# Designing a minibinder against ribosomal protein bS16

A methionine on one helix of bacterial bS16, a protein of the small ribosomal subunit, offers its long, flexible, nonpolar side chain to a binding partner. Alanines and a leucine continue along the same helix, with charged residues on its flanks. The partner here is a helical minibinder of 92 residues. Every structure and effect comes from computer prediction, with nothing measured in a lab.

Target sequence: MVRIRLRRVGLKGQPSYRVVVADKESPRDGRFLEILGHYNPRTQPAWIELDEPRVYHWLKNGAQPSESVSQIFRSAGLLERYERYQKGEELETLNMEAKAAEALRNINPKTETSQPATKKKSEK

Starting binder sequence: HKLNKKEVELKAFKIAKKIFNRVLKEAKDEELKRRTIELFDLMERKIKGIDPEESERRIDEMLDNSRAILRVYNVMMDQMKRLMKKIEKAQQ

Backbone model:
């Protein structure tokens, strides 16, 4: 059985998490099969970054999210989009919505420390 | 019947904007919503050729003042690029 759970990263007292797929019998700090995203509860609002097409793949194949991961999926809007995916909506359109939601949600860590986000140009 | 490059760009923008707006209306940060709408209006003006240099300057100013708006802009540009490829392929 495969689970989706949080794997702690980050500094002492400053927890940050990877959202990972792992075998049920793997130790909590053991190897994982795939990284599905990142979660930082310290920001306002919390930072949630998910590869939703890969999440849908694992959910469709019976992966079991932990209670904490399920709450993250719900607050990110992923569970609603997954239901639409199961009803036949196109994955590409759902992923575009997911990326839009992520951009609107992921605001306001300290702006000056990240990196040069550069303006993307139209290309031929 | 067949769209030129400018028409393809505008169509891609409108599709991406429509998808983004579905998410935007549920966002709780009203200032971010207002700025995003302003950004999209400027992007549309630039694509249509209505004061494009002024629109570009105002876009650049918004991007310089907000990382959230910069992320929105970059998502829009990525989605537009992909949609433009699909639209052009569908016309072959």
């Amino acid at each position: 059985m495969v689970r989706i759970r949080l794997r702690r990263v980050g500094l002492k007292g400053q927890p940050s998490y990877r959202v990972v797929v792992a075998d049920k019998e793997s130790p909590r700090d053991g190897r994982f099969l795939e990284i599905l995203g990142h979660y930082n509860p310290r920001t306002q609002p919390a930072w949630i970054e998910l590869d939703e097409p890969r999440v849908y793949h694992w959910l469709k194949n019976g992966a079991q999210p932990s209670e904490s991961v399920s709450q993250i999926f719900r607050s990110a809007g992923l569970l609603e989009r997954y239901e639409r995916y199961q009803k036949g909506e196109e994955l590409e359109t759902l992923n575009m919505e997911a990326k839009a939601a992520e951009a609107l949600r992921n605001i306001n860590p300290k702006t000056e420390t990240s990196q040069p986000a550069t303006k993307k140009k139209s290309e031929k | 019947h067949k769209l030129n490059k400018k028409e393809v760009e505008l169509k891609a923008f409108k599709i991406a904007k429509k998808i983004f707006n579905r998410v935007l209306k549920e966002a709780k940060d009203e200032e971010l919503k207002r700025r995003t709408i302003e950004l999209f209006d400027l992007m549309e003006r630039k694509i249509k050729g209505i004061d494009p240099e002024e629109s570009e300057r105002r876009i650049d100013e918004m991007l310089d003042n907000s990382r959230a708006i910069l992320r929105v802009y970059n998502v829009m540009m990525d989605q537009m690029k992909r949609l433009m490829k699909k639209i052009e392929k569908a016309q072959q």

At the start, binder helix 1 lies against the target from that methionine, M96, to L104. Helix 4 also meets M96 and, with helix 3, reaches the target's lysine-rich tail around K119. Each variant adds one mutation to the current lead, meaning the best design so far, and is compared with it.

## R22Q

What happens when glutamine replaces R22 in binder helix 1?

Computed binding stays about the same, so the starting design remains the current lead. The arginine forms a salt bridge with target E97 but sits near the like-charged target R84. Glutamine only grazes E97, and binder N74 loses its hydrogen bond to the backbone of target T118. Removing an attraction and a repulsion together may roughly cancel out.

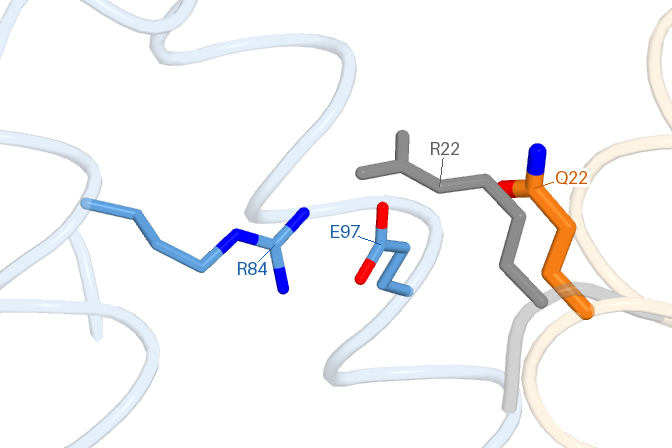
R22Q beside target R84 and E97, with the old side chain in gray, the new one in orange and target residues in blue. Dashes in these pictures mark polar contacts in a single prediction; a bond that most other predictions lack is treated as absent in the text.

## L32I

How does isoleucine compare with leucine at position 32 in binder helix 2?

The variant is predicted to bind about as tightly, and L32 stays. The contact moves from target L104 to target I107, plausibly an even trade of one nonpolar neighbor for another.

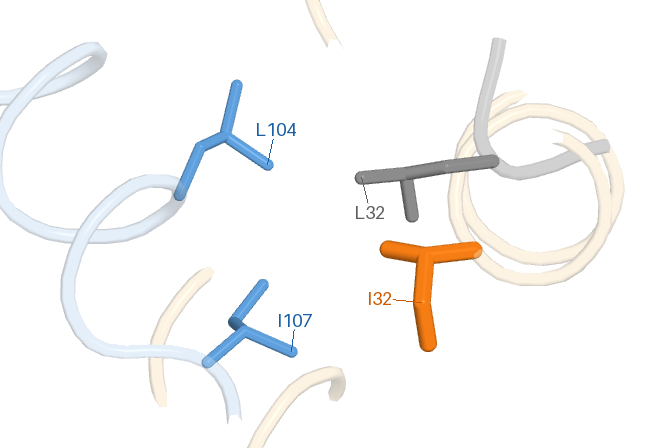
L32I with target L104 and I107.

## L63N

What follows when asparagine takes the place of L63 in binder helix 3?

The mutation is predicted to destabilize the complex and is dropped. Leucine rests against target K119, whereas asparagine makes no lasting contact, and the binder shifts. Binder E56 and D60 lose their salt bridges to K119, and binder V23 leaves target E97. New contacts from binder V72 to target A103 and from binder M80 to target M96 apparently do not compensate. A small polar side chain may fail to support the local packing that leucine provides.

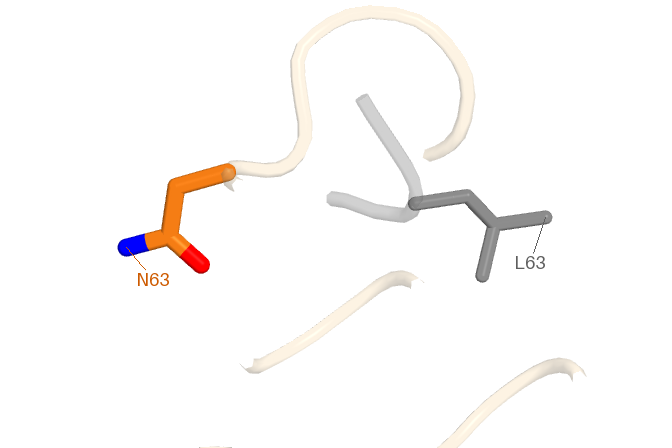
L63N, with the old binder laid onto the new pose.

## F20W

What does tryptophan do in place of F20 in binder helix 1?

Computed binding goes up, and this variant becomes the current lead. Both rings lie against target A100 and L104, but the broader indole may better cover the space beside the small alanine. Elsewhere, binder S66 and the backbone of binder A68 gain hydrogen bonds to target E112, while binder N74 loses its bond to the target T118 backbone. Part of the benefit could therefore be indirect.

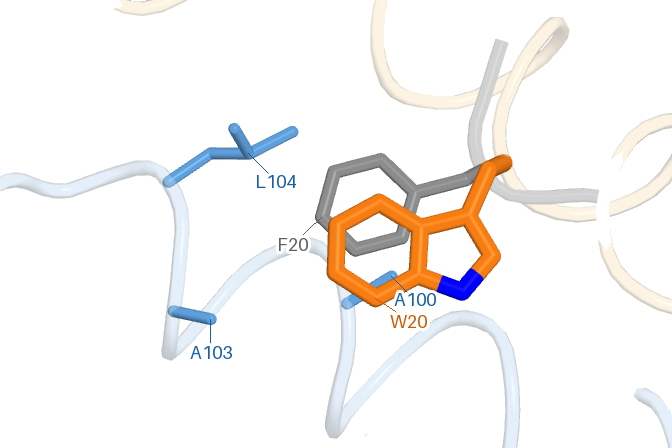
F20W with target A100, A103 and L104.

## L70F

How does the complex respond to phenylalanine at position 70 in binder helix 4?

Its predicted stability hardly changes, and the current lead keeps L70. Leucine sits against target A117, while phenylalanine only brushes target T118. The larger side chain seems to find no useful extra surface on the tail.

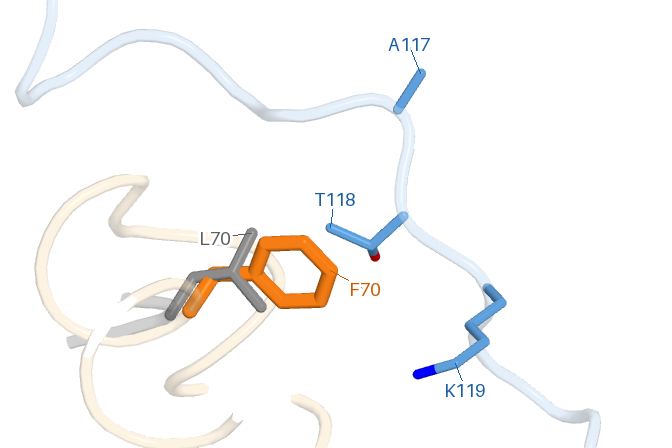
L70F with target A117, T118 and K119.

## L63F

What if binder L63 becomes phenylalanine?

The mutation is computed to be neutral and is not kept. The ring lies against target K119 just as leucine does. Lysine has a hydrocarbon stem beneath its charged tip, which probably suits either nonpolar partner.

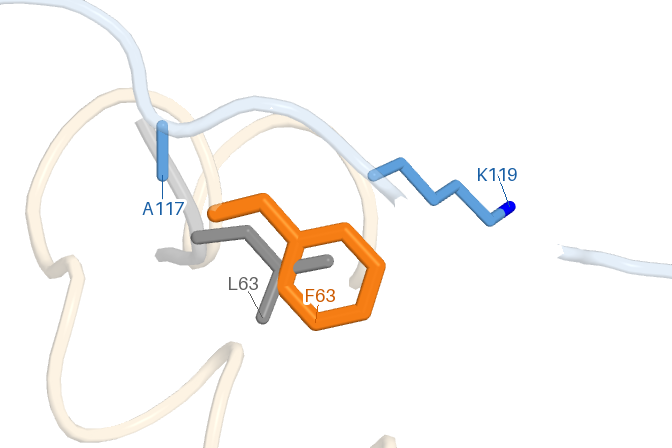
L63F with target A117 and K119.

## L24I

What comes of exchanging L24 for isoleucine in binder helix 1?

Computed binding holds level, so L24 stays. Isoleucine, which branches closer to the backbone, turns leucine's packing against target L104 into a glancing touch. The backbone hydrogen bond from binder A68 to target E112 also disappears, yet these losses carry no evident cost.

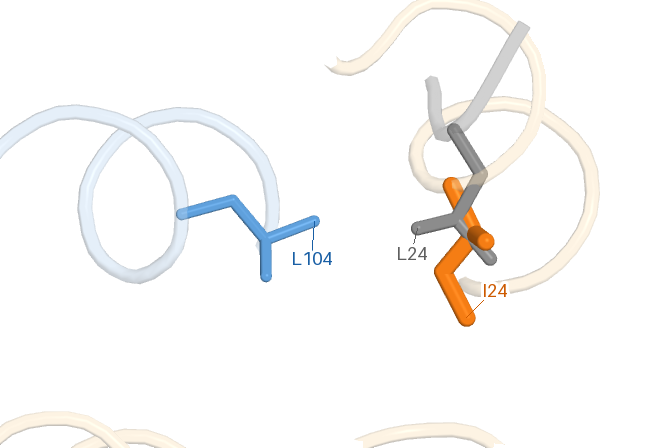
L24I with target L104.

## V72E

What is the effect of glutamate in place of V72 in binder helix 4?

The variant is predicted to bind much like the current lead and is set aside. Both side chains only skim target A103 and L104, so the new charge may be able to stay in water. The hydrogen bonds from binder S66 and A68 to target E112 are lost, suggesting that they are not essential.

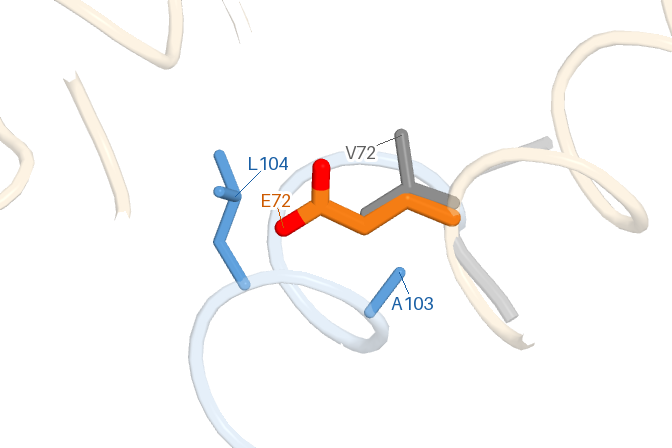
V72E with target A103 and L104.

## L63V

How does the binder fare with the shorter valine at position 63?

Predicted binding is essentially unchanged, and L63 remains. Valine gives up leucine's contact with target K119 and finds no steady replacement. That contact appears dispensable in the current lead.

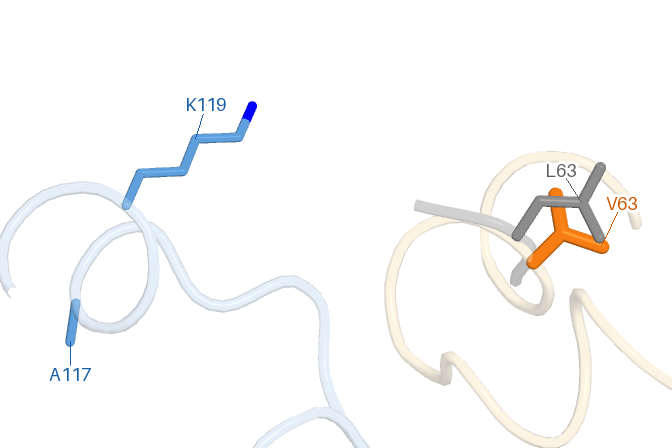
L63V with target A117 and K119.

## L63I

What does isoleucine do at the same binder position?

It is computed to make little difference and is not adopted. Like valine, it loses the contact with target K119. Since phenylalanine, valine and isoleucine are tolerated and asparagine is not, nonpolar character may matter more here than touching the target. The comparison is imperfect, because asparagine is tested without F20W.

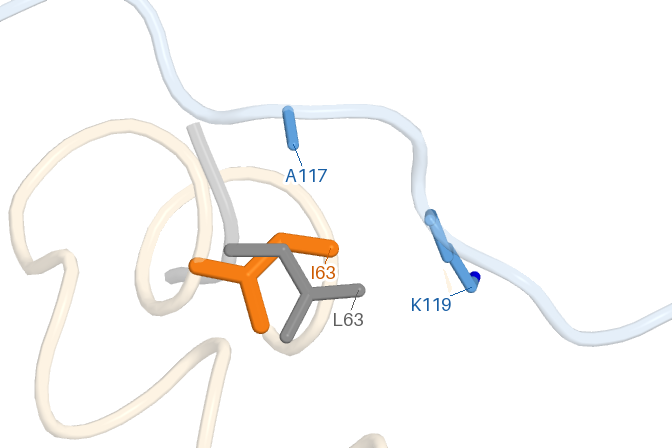
L63I with target A117 and K119.

## E56A

What happens when E56 in binder helix 3 becomes alanine?

The mutation is predicted to boost binding and joins F20W in the current lead. Glutamate forms a salt bridge with target K119 but also lies near the negative target E123, whereas alanine has no steady contact with the target. Relief of that repulsion may outweigh the lost bridge, and alanine's preference for helices could help too. The contacts alone do not settle the cause.

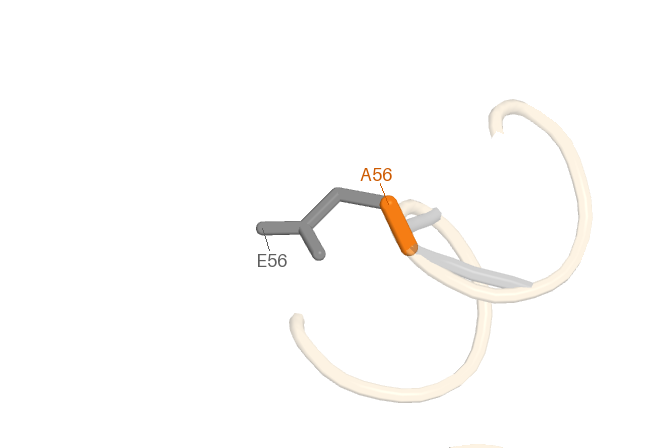
E56A, with the old binder superimposed on the new pose.

## L24F

How does an aromatic ring compare with leucine at binder position 24?

Computed binding is about equal, and the current lead is retained. Phenylalanine preserves the packing against target L104. Binder R22 gains a salt bridge to target E80, and binder R82 meets target M96, which shows that added contacts need not improve a prediction.

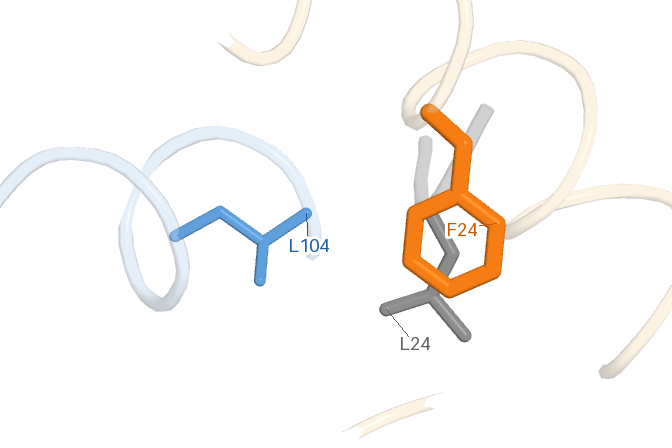
L24F with target L104.

## R67T

What results from replacing R67, at the start of binder helix 4, with threonine?

The variant is predicted to bind more weakly, so R67 stays. In the current lead, arginine lies against target T111. Threonine trades that packing for a hydrogen bond to target E112. The bond apparently cannot replace what arginine supplies, perhaps its reach or its positive charge near the acidic E112.

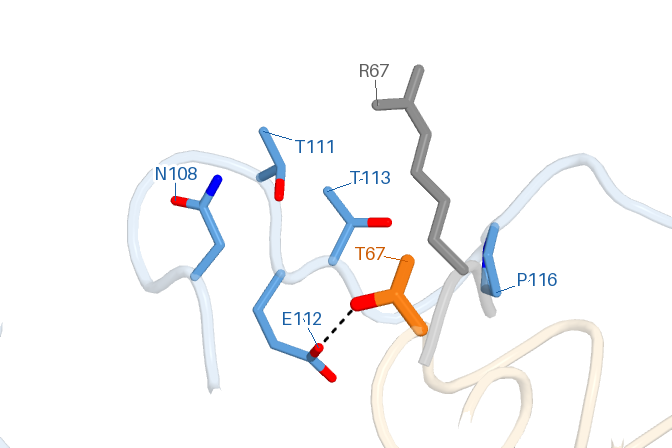
R67T with target N108, T111, E112, T113 and P116.

## R67D

What if binder R67 becomes aspartate?

Computed binding goes down, and the mutation is discarded. Aspartate loses the contact with target T111, makes no steady new one, and brings a negative charge into the neighborhood of target E112. Because uncharged threonine also fares worse, the loss of arginine is a likelier shared cause than repulsion alone.

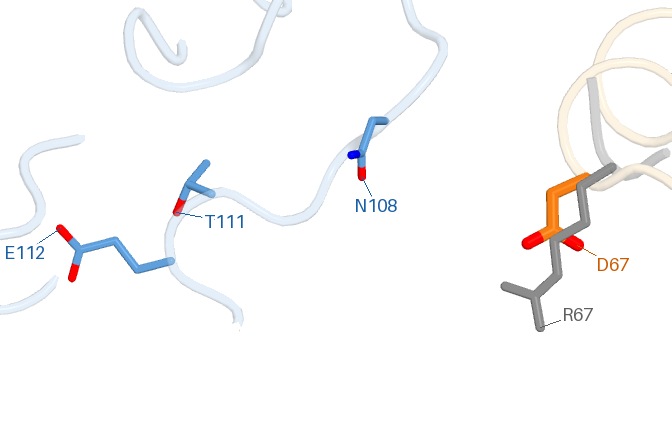
R67D with target N108, T111 and E112.

## Q79F

How does phenylalanine perform in place of Q79 in binder helix 4?

The predicted complex is about as stable as before, and Q79 is kept. Glutamine both rests against target M96 and hydrogen bonds to its backbone. Phenylalanine cannot make that bond but spreads across target M96, K99 and A100, while binder R82 also reaches M96. Wider nonpolar contact may offset the lost polar one.

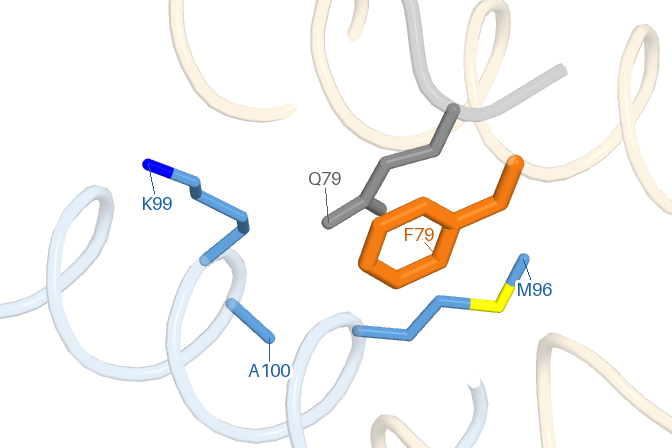
Q79F with target M96, K99 and A100.

## I19F

What does changing I19 to phenylalanine do in binder helix 1?

It is predicted to diminish binding sharply, and the current lead keeps I19. Either side chain touches target T93, M96 and E97, and binder V23 even gains a contact with target L104, so the contacts do not explain the drop. One possibility is that the rigid, bulky ring fits poorly where isoleucine lets the helices sit snugly together.

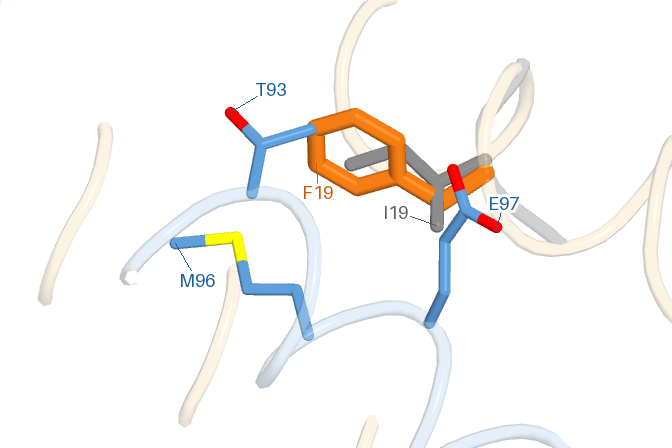
I19F with target T93, M96 and E97, the old binder laid onto the new pose.

## K86F

What is the result of swapping K86 for phenylalanine in binder helix 4?

Computed binding scarcely moves, and K86 stays. Lysine forms salt bridges with target E90 and E92, while phenylalanine holds no steady contact. Binder R67 also shifts from target T111 to E112. The bridges may contribute little overall, as is common for charge pairs exposed to water.

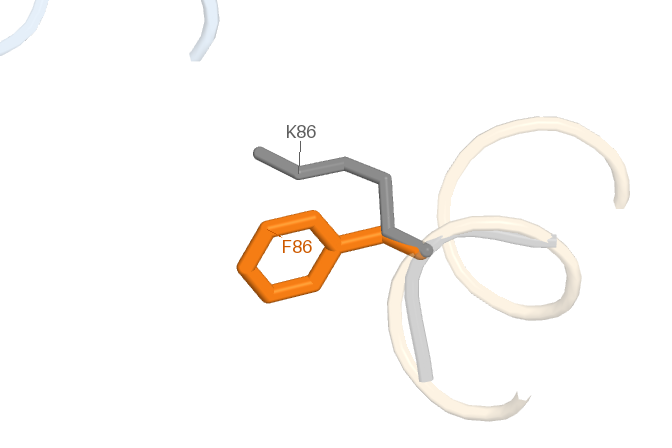
K86F, with the old binder overlaid on the new pose.

## F20W and E56A together

The best design carries F20W and E56A. It is predicted to bind far more tightly than the starting binder, and its interface is modelled with confidence.

Final binder sequence: HKLNKKEVELKAFKIAKKIWNRVLKEAKDEELKRRTIELFDLMERKIKGIDPEESARRIDEMLDNSRAILRVYNVMMDQMKRLMKKIEKAQQ

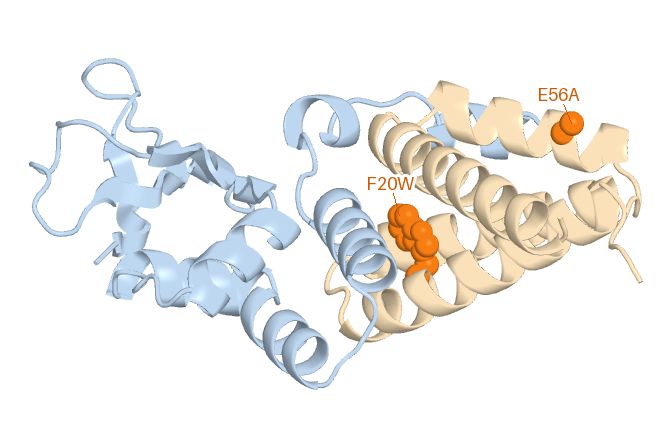
The whole final complex, with the target in pale blue, the binder in pale orange and the mutated side chains W20 and A56 as orange spheres.

The predictions favor a nonpolar binder face along the target helix from T93 to L104. Binder I19, W20 and V23 form its center, L24 and L32 meet target L104, and Q79 and L83 help cover target M96. Size preferences are local: position 20 does better with tryptophan than with phenylalanine, while position 19 does far better with isoleucine than with phenylalanine. Positions 24, 32 and 79 accept the nonpolar replacements tried, without a computed gain.

Beyond that face, the predictions favor arginine at binder position 67, beside target T111 and E112, along with alanine at 56 and a nonpolar side chain at 63. The salt bridges from binder R22 and K86 appear individually replaceable. The choices they disfavor are a bulky ring at 19, a short polar or acidic residue at 67, asparagine at 63, and glutamate at 56 near target E123.